Designing an antibody against a Bacillales helix-turn-helix transcriptional regulator

Target sequence: MKNLNFINARKKKQLTQAELAKLLKFVSKATISNWETGYSKPRLEMALTVSEILDEDVAFLFGYNVQESCTKNLFLYTK

Starting antibody Fv, numbered sequentially along each chain: VH: EVQLVESGGGLIQPGGSLRLSCAASGLDVEIQDMHWVRQAPGKGLEWVSVLKVSGNTNYADSVKGRFTISRNNSKNTLYLQMNSLRAEDTAIYYCARNKRKRFASWGQGTLVTVSS VL: DIQMTQSPSSVSASVGDRVTITCRASQGIGKNLAWYQQKPGKAPQLLIYAASNLASGVPPRFSGSGSGTDFTLTITSLQPEDFASYYCQQMDDNGAATFGGGTKVEIK

Backbone model:
Amino acid sequence: MKNLNFINARKKKQLTQAELAKLLKFVSKATISNWETGYSKPRLEMALTVSEILDEDVAFLFGYNVQESCTKNLFLYTK
Amino acid sequence: EVQLVESGGGLIQPGGSLRLSCAASGLDVEIQDMHWVRQAPGKGLEWVSVLKVSGNTNYADSVKGRFTISRNNSKNTLYLQMNSLRAEDTAIYYCARNKRKRFASWGQGTLVTVSS
Amino acid sequence: DIQMTQSPSSVSASVGDRVTITCRASQGIGKNLAWYQQKPGKAPQLLIYAASNLASGVPPRFSGSGSGTDFTLTITSLQPEDFASYYCQQMDDNGAATFGGGTKVEIK
């Protein structure tokens, strides 16, 4: 099943699949395509980075349910 | 903790140029839409420019063609190159991080004064 | 280009008063409206986002409402620290933002 929330968020940010992959650094265009088609989804750490780039909740993009205050603090300091 | 620290402001004559810097910590400027917003003394807030995560830019009409927004990802720093400065460009310049169409993080600002 | 019309431009009020500030967009913006508080010599601080959601640490005496074109910020019991300037803001899909002209809340 296509992940329309992720697809539309990427397009709204005016990013091609290749450009998004480049921003994520260790992700291929093919991996982005697999996420968009629903073949796979990113693990939580990667999903949180995608959430920052696309400026959407990780729950909205990929269905993860995480507490924002905890992830913001951990993510900001570990990066 | 997010910190944005602007620098590079000062006194400049009309027609001159300045480059403002915004050093960021606690966020990565490469993966955020980053903005400049200014405030003339005693006046309201005016949006100036955005550098989007895509690399695309947008400018207020009042500065289009004269100002250029950019970043250096290795220094985690946002820039505003201001050319052909006019008296009406006199303002405190803030950098700000966009989060879902609002500015949740602001720097303290840097003052640019354009006067003969 | 979306224009934001904010009123009043200033209000004199006493501690404990109810203060209402309005903001009107020149075209529909859904709930994409933020409110900021700014004290003299300081950067603005986010108060309310998405028209009605309080930012972290904002006391419950602040509230926001509205959608479409008409929006309201309310302070239900004005405190000494609330004497400041207030701005509304929208941002379009290209990242261009527009602020209201501001409202200065002053002690009576």
């Amino acid at each position: 099943m296509k992940n329309l929330n992720f697809i539309n968020a990427r397009k709204k940010k005016q990013l091609t699949q290749a450009e998004l992959a480049k921003l994520l650094k260790f992700v291929s265009k093919a991996t982005i395509s697999n996420w968009e088609t629903g073949y796979s989804k990113p693990r939580l750490e990667m999903a949180l980075t995608v959430s920052e780039i696309l400026d959407e909740d990780v729950a909205f993009l990929f269905g993860y349910n995480v507490q924002e205050s905890c992830t913001k603090n951990l993510f900001l300091y570990t990066k | 903790e997010v910190q944005l620290v602007e620098s590079g402001g000062g006194l400049i004559q009309p027609g001159g140029s300045l480059r403002l810097s915004c050093a960021a910590s606690g966020l990565d400027v490469e993966i955020q839409d980053m903005h400049w917003v200014r405030q003339a003394p005693g006046k309201g807030l005016e949006w100036v420019s955005v550098l989007k995560v895509s690399g695309n830019t947008n400018y207020a009409d009042s500065v289009k063609g004269r100002f250029t927004i950019s970043r250096n990802n290795s220094k985690n720093t946002l820039y505003l190159q201001m050319n052909s400065l006019r008296a009406e460009d006199t303002a405190i310049y803030y950098c700000a991080r966009n989060k879902r169409k609002r500015f949740a993080s602001w720097g303290q600002g840097t003052l640019v004064t354009v006067s003969s | 280009d979306i224009q934001m019309t904010q009123s009043p431009s200033s209000v004199s009020a006493s501690v404990g008063d109810r203060v209402t500030i309005t903001c009107r967009a020149s075209q529909g913006i859904g709930k994409n409206l933020a409110w900021y508080q700014q004290k003299p010599g300081k950067a603005p601080q986010l108060l309310i986002y998405a028209a009605s959601n309080l930012a972290s640490g904002v006391p419950p005496r602040f509230s926001g409402s509205g959608s479409g074109t008409d929006f309201t910020l309310t302070i239900t019991s004005l405190q000494p620290e609330d004497f400041a300037s207030y701005y509304c803001q929208q941002m379009d899909d290209n990242g261009a933002a527009t602020f209201g002209g501001g409202t200065k809340v002053e002690i009576k």

All structures and binding effects here are predictions, not measurements, and may be mistaken.

1. Heavy S54Y, in CDR-H2, makes predicted binding much weaker. Serine sits against target Gln14, whereas tyrosine lies against target Leu15 and Glu19. Heavy Asn56 loses its hydrogen bond to Gln14, and heavy Glu30 leaves target Leu23. The ring seems to gain its contacts at its neighbors' expense, so the starting design remains the baseline.

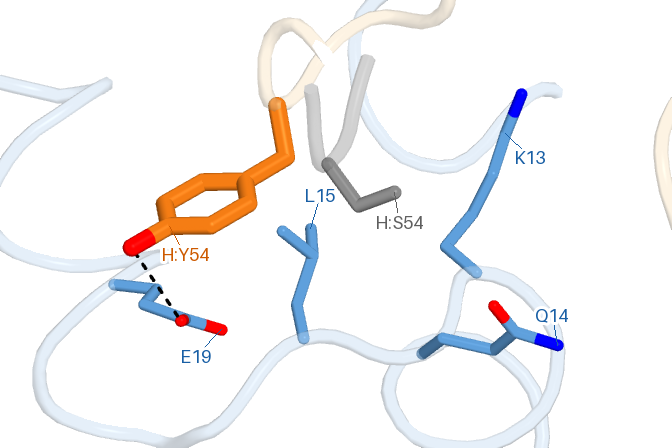
Heavy S54Y near target Gln14, Leu15 and Glu19, with the old side chain gray, the new one orange and target residues blue. Dashes in these pictures mark polar contacts in a single prediction; a bond that most other predictions lack is treated as absent in the text.

2. With heavy G26Y, in CDR-H1, predicted binding is essentially unchanged. Neither glycine nor tyrosine makes lasting contact with the target, so the added ring has no evident partner. The baseline stays.

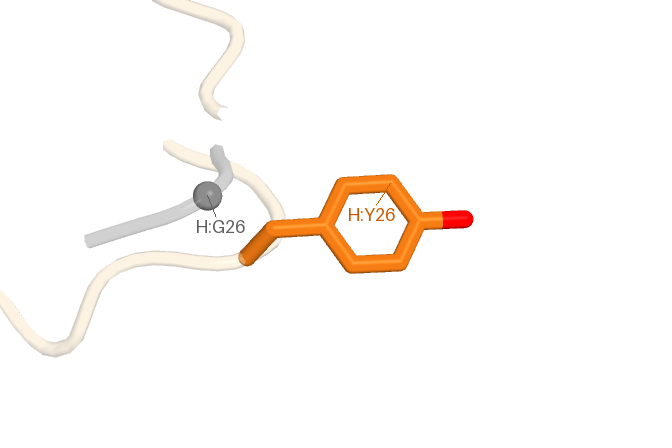
Heavy G26Y, with no target residue near enough to show.

3. Combining heavy D28N, I31Y and R100Q gives stronger predicted binding. In CDR-H1, Asn28 grazes target Glu52, where aspartate had no steady partner. Ile31 touched only target Ile53, but Tyr31 spreads across Leu23, Thr49, Glu52 and Ile53 and hydrogen-bonds to the Leu23 backbone. Its broad ring and hydroxyl plausibly suit this partly greasy, partly polar helical surface. In CDR-H3, Gln100 gives up arginine's salt bridge to target Asp57, keeps its backbone hydrogen bond to Asp55 and adds a bond to that residue's backbone. Heavy Lys101 also no longer sits near the like-charged target Lys12. The credit can't be divided, and all three mutations enter the baseline.

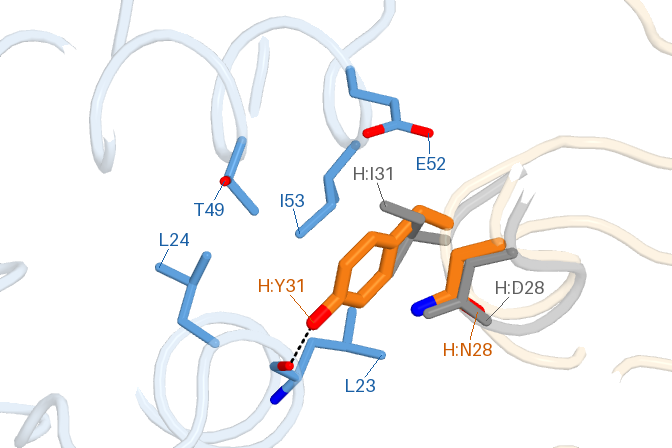
Heavy I31Y and D28N beside target Leu23, Thr49, Glu52 and Ile53.

4. Predicted binding weakens with heavy Q100Y. Tyrosine reaches target Lys12 and keeps the backbone hydrogen bond to Asp55, but loses glutamine's other contacts there. Heavy Val53 moves from target Lys13 to Leu23, and the hydrogen bonds from heavy Tyr31 to Leu23 and heavy Asn56 to Gln14 disappear. Fitting the ring apparently disturbs the other loops, and Gln100 stays.

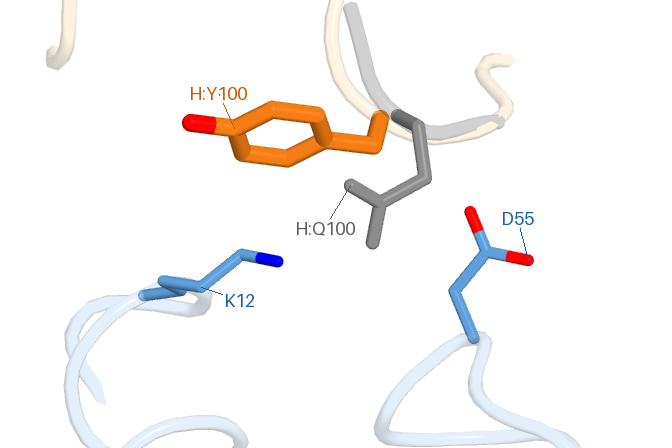
Heavy Q100Y near target Lys12 and Asp55, with the old binder laid onto the new pose.

5. Heavy G26Y, now tried on the updated baseline, leaves predicted binding weaker. Again neither residue holds any contact with the target, so the contacts don't explain the drop. Gly26 is kept.

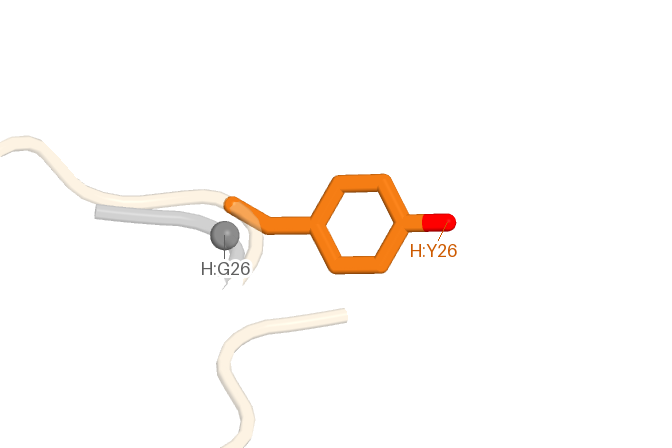
Heavy G26Y, with no target residue within drawing range.

6. Heavy K99R, in CDR-H3, makes little difference to predicted binding. Arginine preserves lysine's salt bridge to target Asp55, rests against that residue and adds a hydrogen bond to the Glu52 backbone. The pose also shifts, which may offset those gains. The baseline keeps lysine.

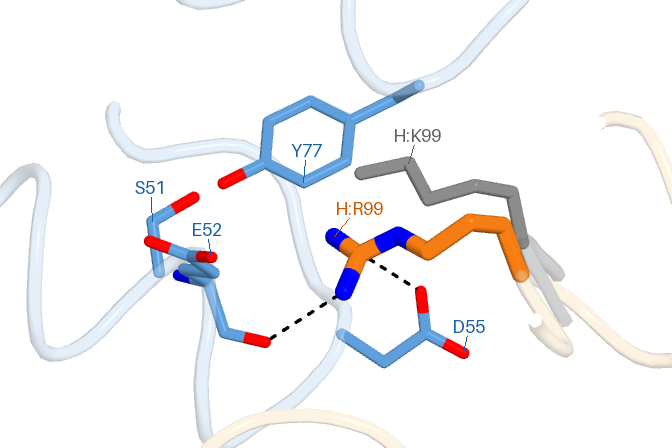
Heavy K99R with target Ser51, Glu52, Asp55 and Tyr77.

7. Together, heavy Y31R, S54D and N56P weaken predicted binding sharply. The variant can't be placed reliably on the target, so its contacts are unknown. It gives up the Tyr31 ring on the target's helices and both Ser54 and Asn56 at target Gln14. Proline has no side-chain amide to replace asparagine's and also constrains the loop, though any of the three could be responsible. None is kept.

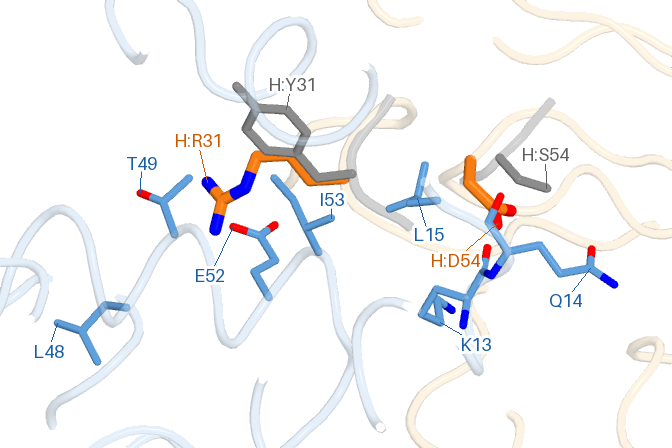
Heavy Y31R and S54D laid onto the earlier pose, near target Gln14, Leu15, Thr49, Glu52 and Ile53.

8. Predicted binding is stronger with heavy Q32L, in CDR-H1. Glutamine both hydrogen-bonds to target Glu52 and lies against it, while leucine keeps only the packing. Heavy Gln100 also loses its bond to the backbone of target Asp55. The contacts don't readily explain the gain, but it suggests that the Glu52 hydrogen bond is dispensable. Leu32 joins the baseline.

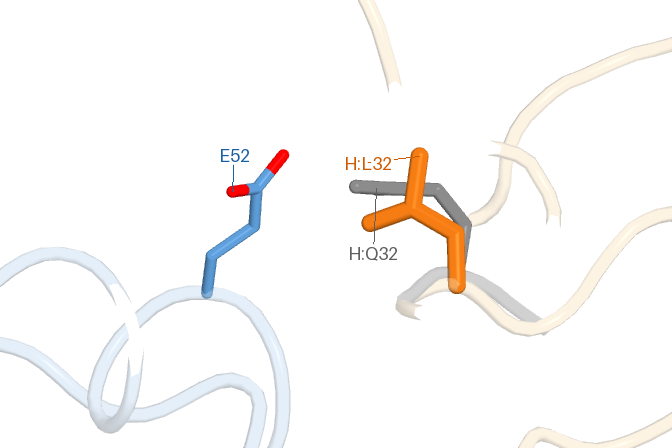
Heavy Q32L next to target Glu52.

9. The set of heavy Y31R, D33A and Q100H brings far weaker predicted binding. Arg31 touches only target Ile53, giving up tyrosine's wider coverage and its bond to Leu23. In CDR-H1, Ala33 can't form aspartate's salt bridge to target Lys13. His100 adds hydrogen bonds to target Asp55, but these seemingly fail to make up for the losses. The baseline holds.

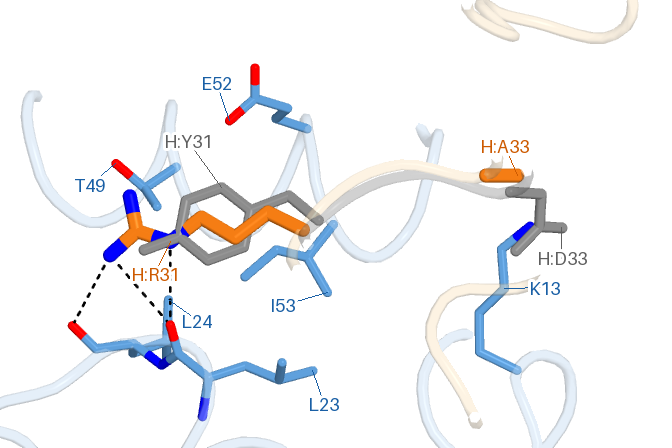
Heavy Y31R and D33A near target Lys13, Leu23, Thr49, Glu52 and Ile53.

10. Heavy Y31I, K52H and S54L result in weaker predicted binding. Position 31 again shrinks its footprint to target Ile53. In CDR-H2, His52 loses lysine's faint contact with target Gln14, and Leu54 trades Gln14 for Leu15 and Glu19. Heavy Asn56 loses its Gln14 hydrogen bond, while heavy Glu30 and Val53 leave target Leu23 and Lys13. This resembles variant 1, hinting that position 54 contributes. All three are dropped.

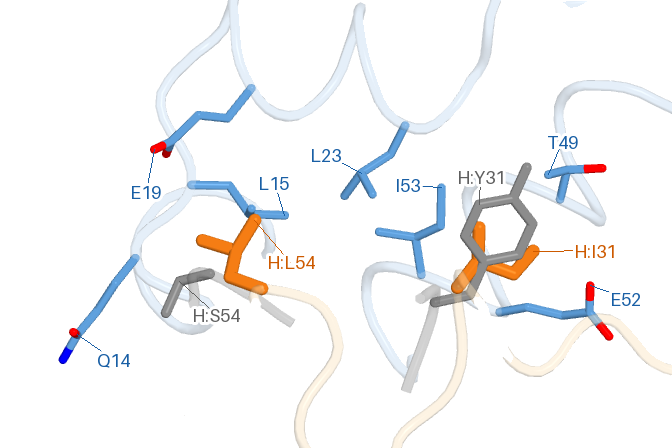
Heavy Y31I and S54L with target Gln14, Leu15, Glu19, Leu23 and Ile53.

11. With heavy D33N, N56W and K99L, predicted binding is much weaker. No dependable binding arrangement emerges, so only chemistry offers clues. Asn33 lacks the charge that paired with target Lys13, Trp56 puts a large ring where an amide bonded to Gln14, and Leu99 removes a positive charge that by now only brushes Asp55. Their effects can't be separated, and the baseline is unchanged.

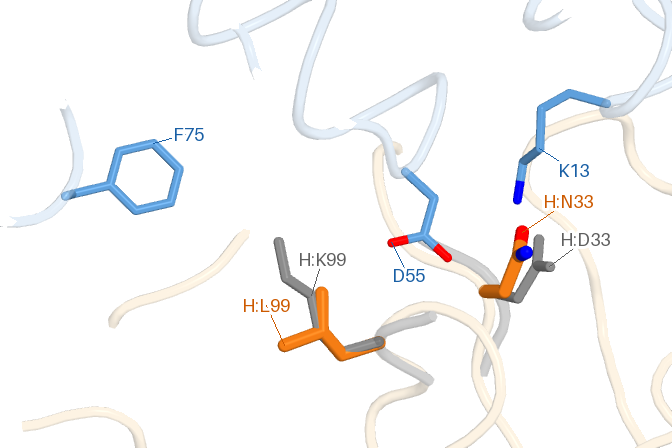
Heavy K99L and D33N laid onto the earlier pose, near target Lys13, Asp55 and Phe75.

12. Predicted binding becomes far weaker with heavy K52G, V53L and S54T, all in CDR-H2. Gly52 makes no lasting contact, Leu53 rests on target Lys13 as valine did, and Thr54 moves from Gln14 to Leu15. The pose shifts, and heavy Asn56 loses its hydrogen bond to Gln14. Letting go of that residue is a likely cause, and the baseline loop is retained.

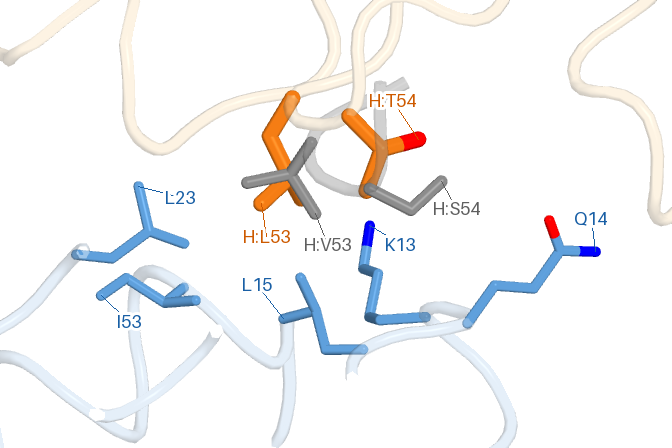
Heavy V53L and S54T near target Lys13, Gln14 and Leu15.

13. Heavy Y31E, K52T and S54V yield much weaker predicted binding. The placement is too uncertain to read contacts from. Glu31 would bring a negative charge toward target Glu52 in place of a ring, while Thr52 and Val54 alter two residues that met target Gln14. Either region could be the problem, and the variant is set aside.

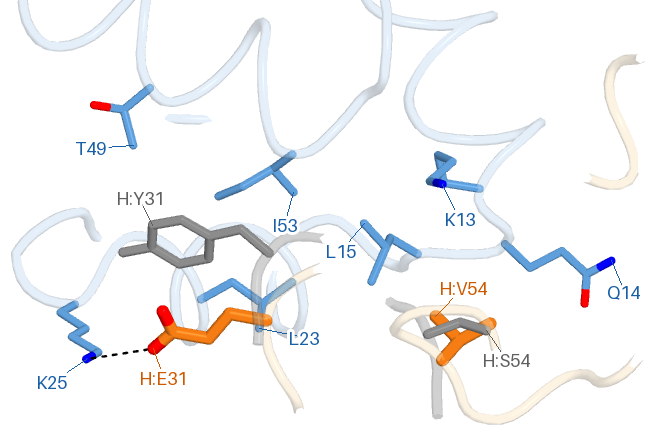
Heavy Y31E and S54V with target Gln14, Leu15, Leu23, Thr49 and Ile53.

14. For heavy K52G, S54A and Q100E, predicted binding is weaker. Glu100 keeps the backbone hydrogen bond to target Asp55 but puts a negative charge near Asp55 and Asp57, where repulsion is likely. Gly52 loses touch with the target, and Ala54 contacts both Gln14 and Leu15. Heavy Asn56 now rests on Gln14 without a hydrogen bond, and heavy Tyr31 loses its bond to target Leu23. Since alanine is small, bulk at position 54 can't be the whole story behind the recurring Asn56 loss. The baseline stands.

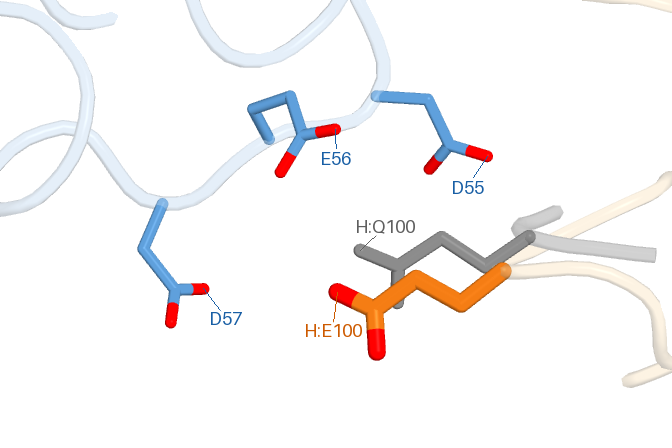
Heavy Q100E beside target Asp55, Glu56 and Asp57.

15. Heavy L32H, N98R and A104D make predicted binding stronger. His32 keeps leucine's packing on target Glu52 and restores a hydrogen bond to it, as a ring with polar nitrogens can. In CDR-H3, Arg98 only skims target Asp55, as asparagine did, and position 104 has no steady contact before or after. Heavy Gln100 regains its bond to the Asp55 backbone. His32 is the most visible contributor, though it isn't tested alone. All three enter the baseline.

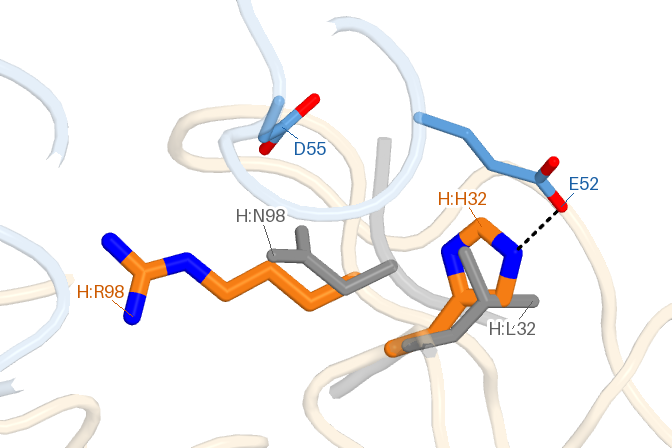
Heavy L32H and N98R near target Glu52 and Asp55.

Variant 15 is the best design overall, with a confidently modelled interface and far stronger predicted binding than the start. It carries heavy D28N, I31Y, Q32H, N98R, R100Q and A104D, with the light chain unchanged.

Final sequence: VH: EVQLVESGGGLIQPGGSLRLSCAASGLNVEYHDMHWVRQAPGKGLEWVSVLKVSGNTNYADSVKGRFTISRNNSKNTLYLQMNSLRAEDTAIYYCARRKQKRFDSWGQGTLVTVSS VL: DIQMTQSPSSVSASVGDRVTITCRASQGIGKNLAWYQQKPGKAPQLLIYAASNLASGVPPRFSGSGSGTDFTLTITSLQPEDFASYYCQQMDDNGAATFGGGTKVEIK

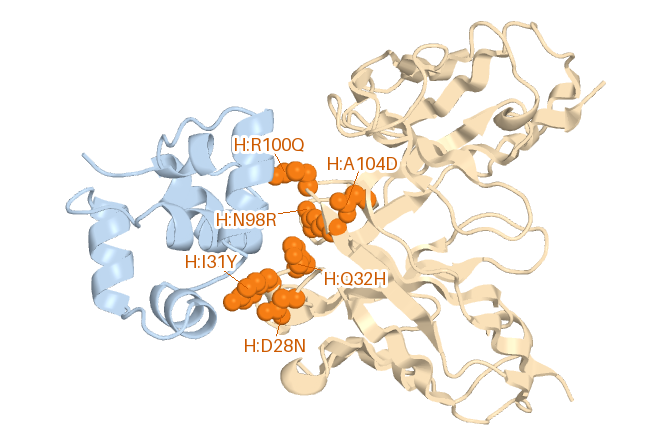
The final complex, with the target pale blue, the binder pale orange and side chains that differ from the start as orange spheres.

The predictions favor a binder that holds three areas of this target with its heavy-chain loops. On the helical surface, they favor tyrosine at heavy 31 covering target Thr49, Glu52 and Ile53, with heavy Glu30 against Leu23. Every replacement of that tyrosine fares worse, though always alongside other mutations. Heavy 32 should lie against target Glu52, with leucine favored over glutamine, and histidine, which also hydrogen-bonds, present in the best design.

At target Lys13 and Gln14, they favor the starting residues: a negative charge at heavy 33 and valine at 53 for Lys13, and heavy Lys52, a small polar Ser54 and the Asn56 amide for Gln14. At target Asp55, they favor a neutral, hydrogen-bonding glutamine at heavy 100.

The changes to avoid are tyrosine or a negative charge at heavy 100, removing the charge at heavy 33, adding a ring at heavy 26, and replacing heavy Ser54. New contacts with target Leu15 and Glu19 never come with stronger predicted binding here, and each time they coincide with losing the hydrogen bond from heavy Asn56 to target Gln14.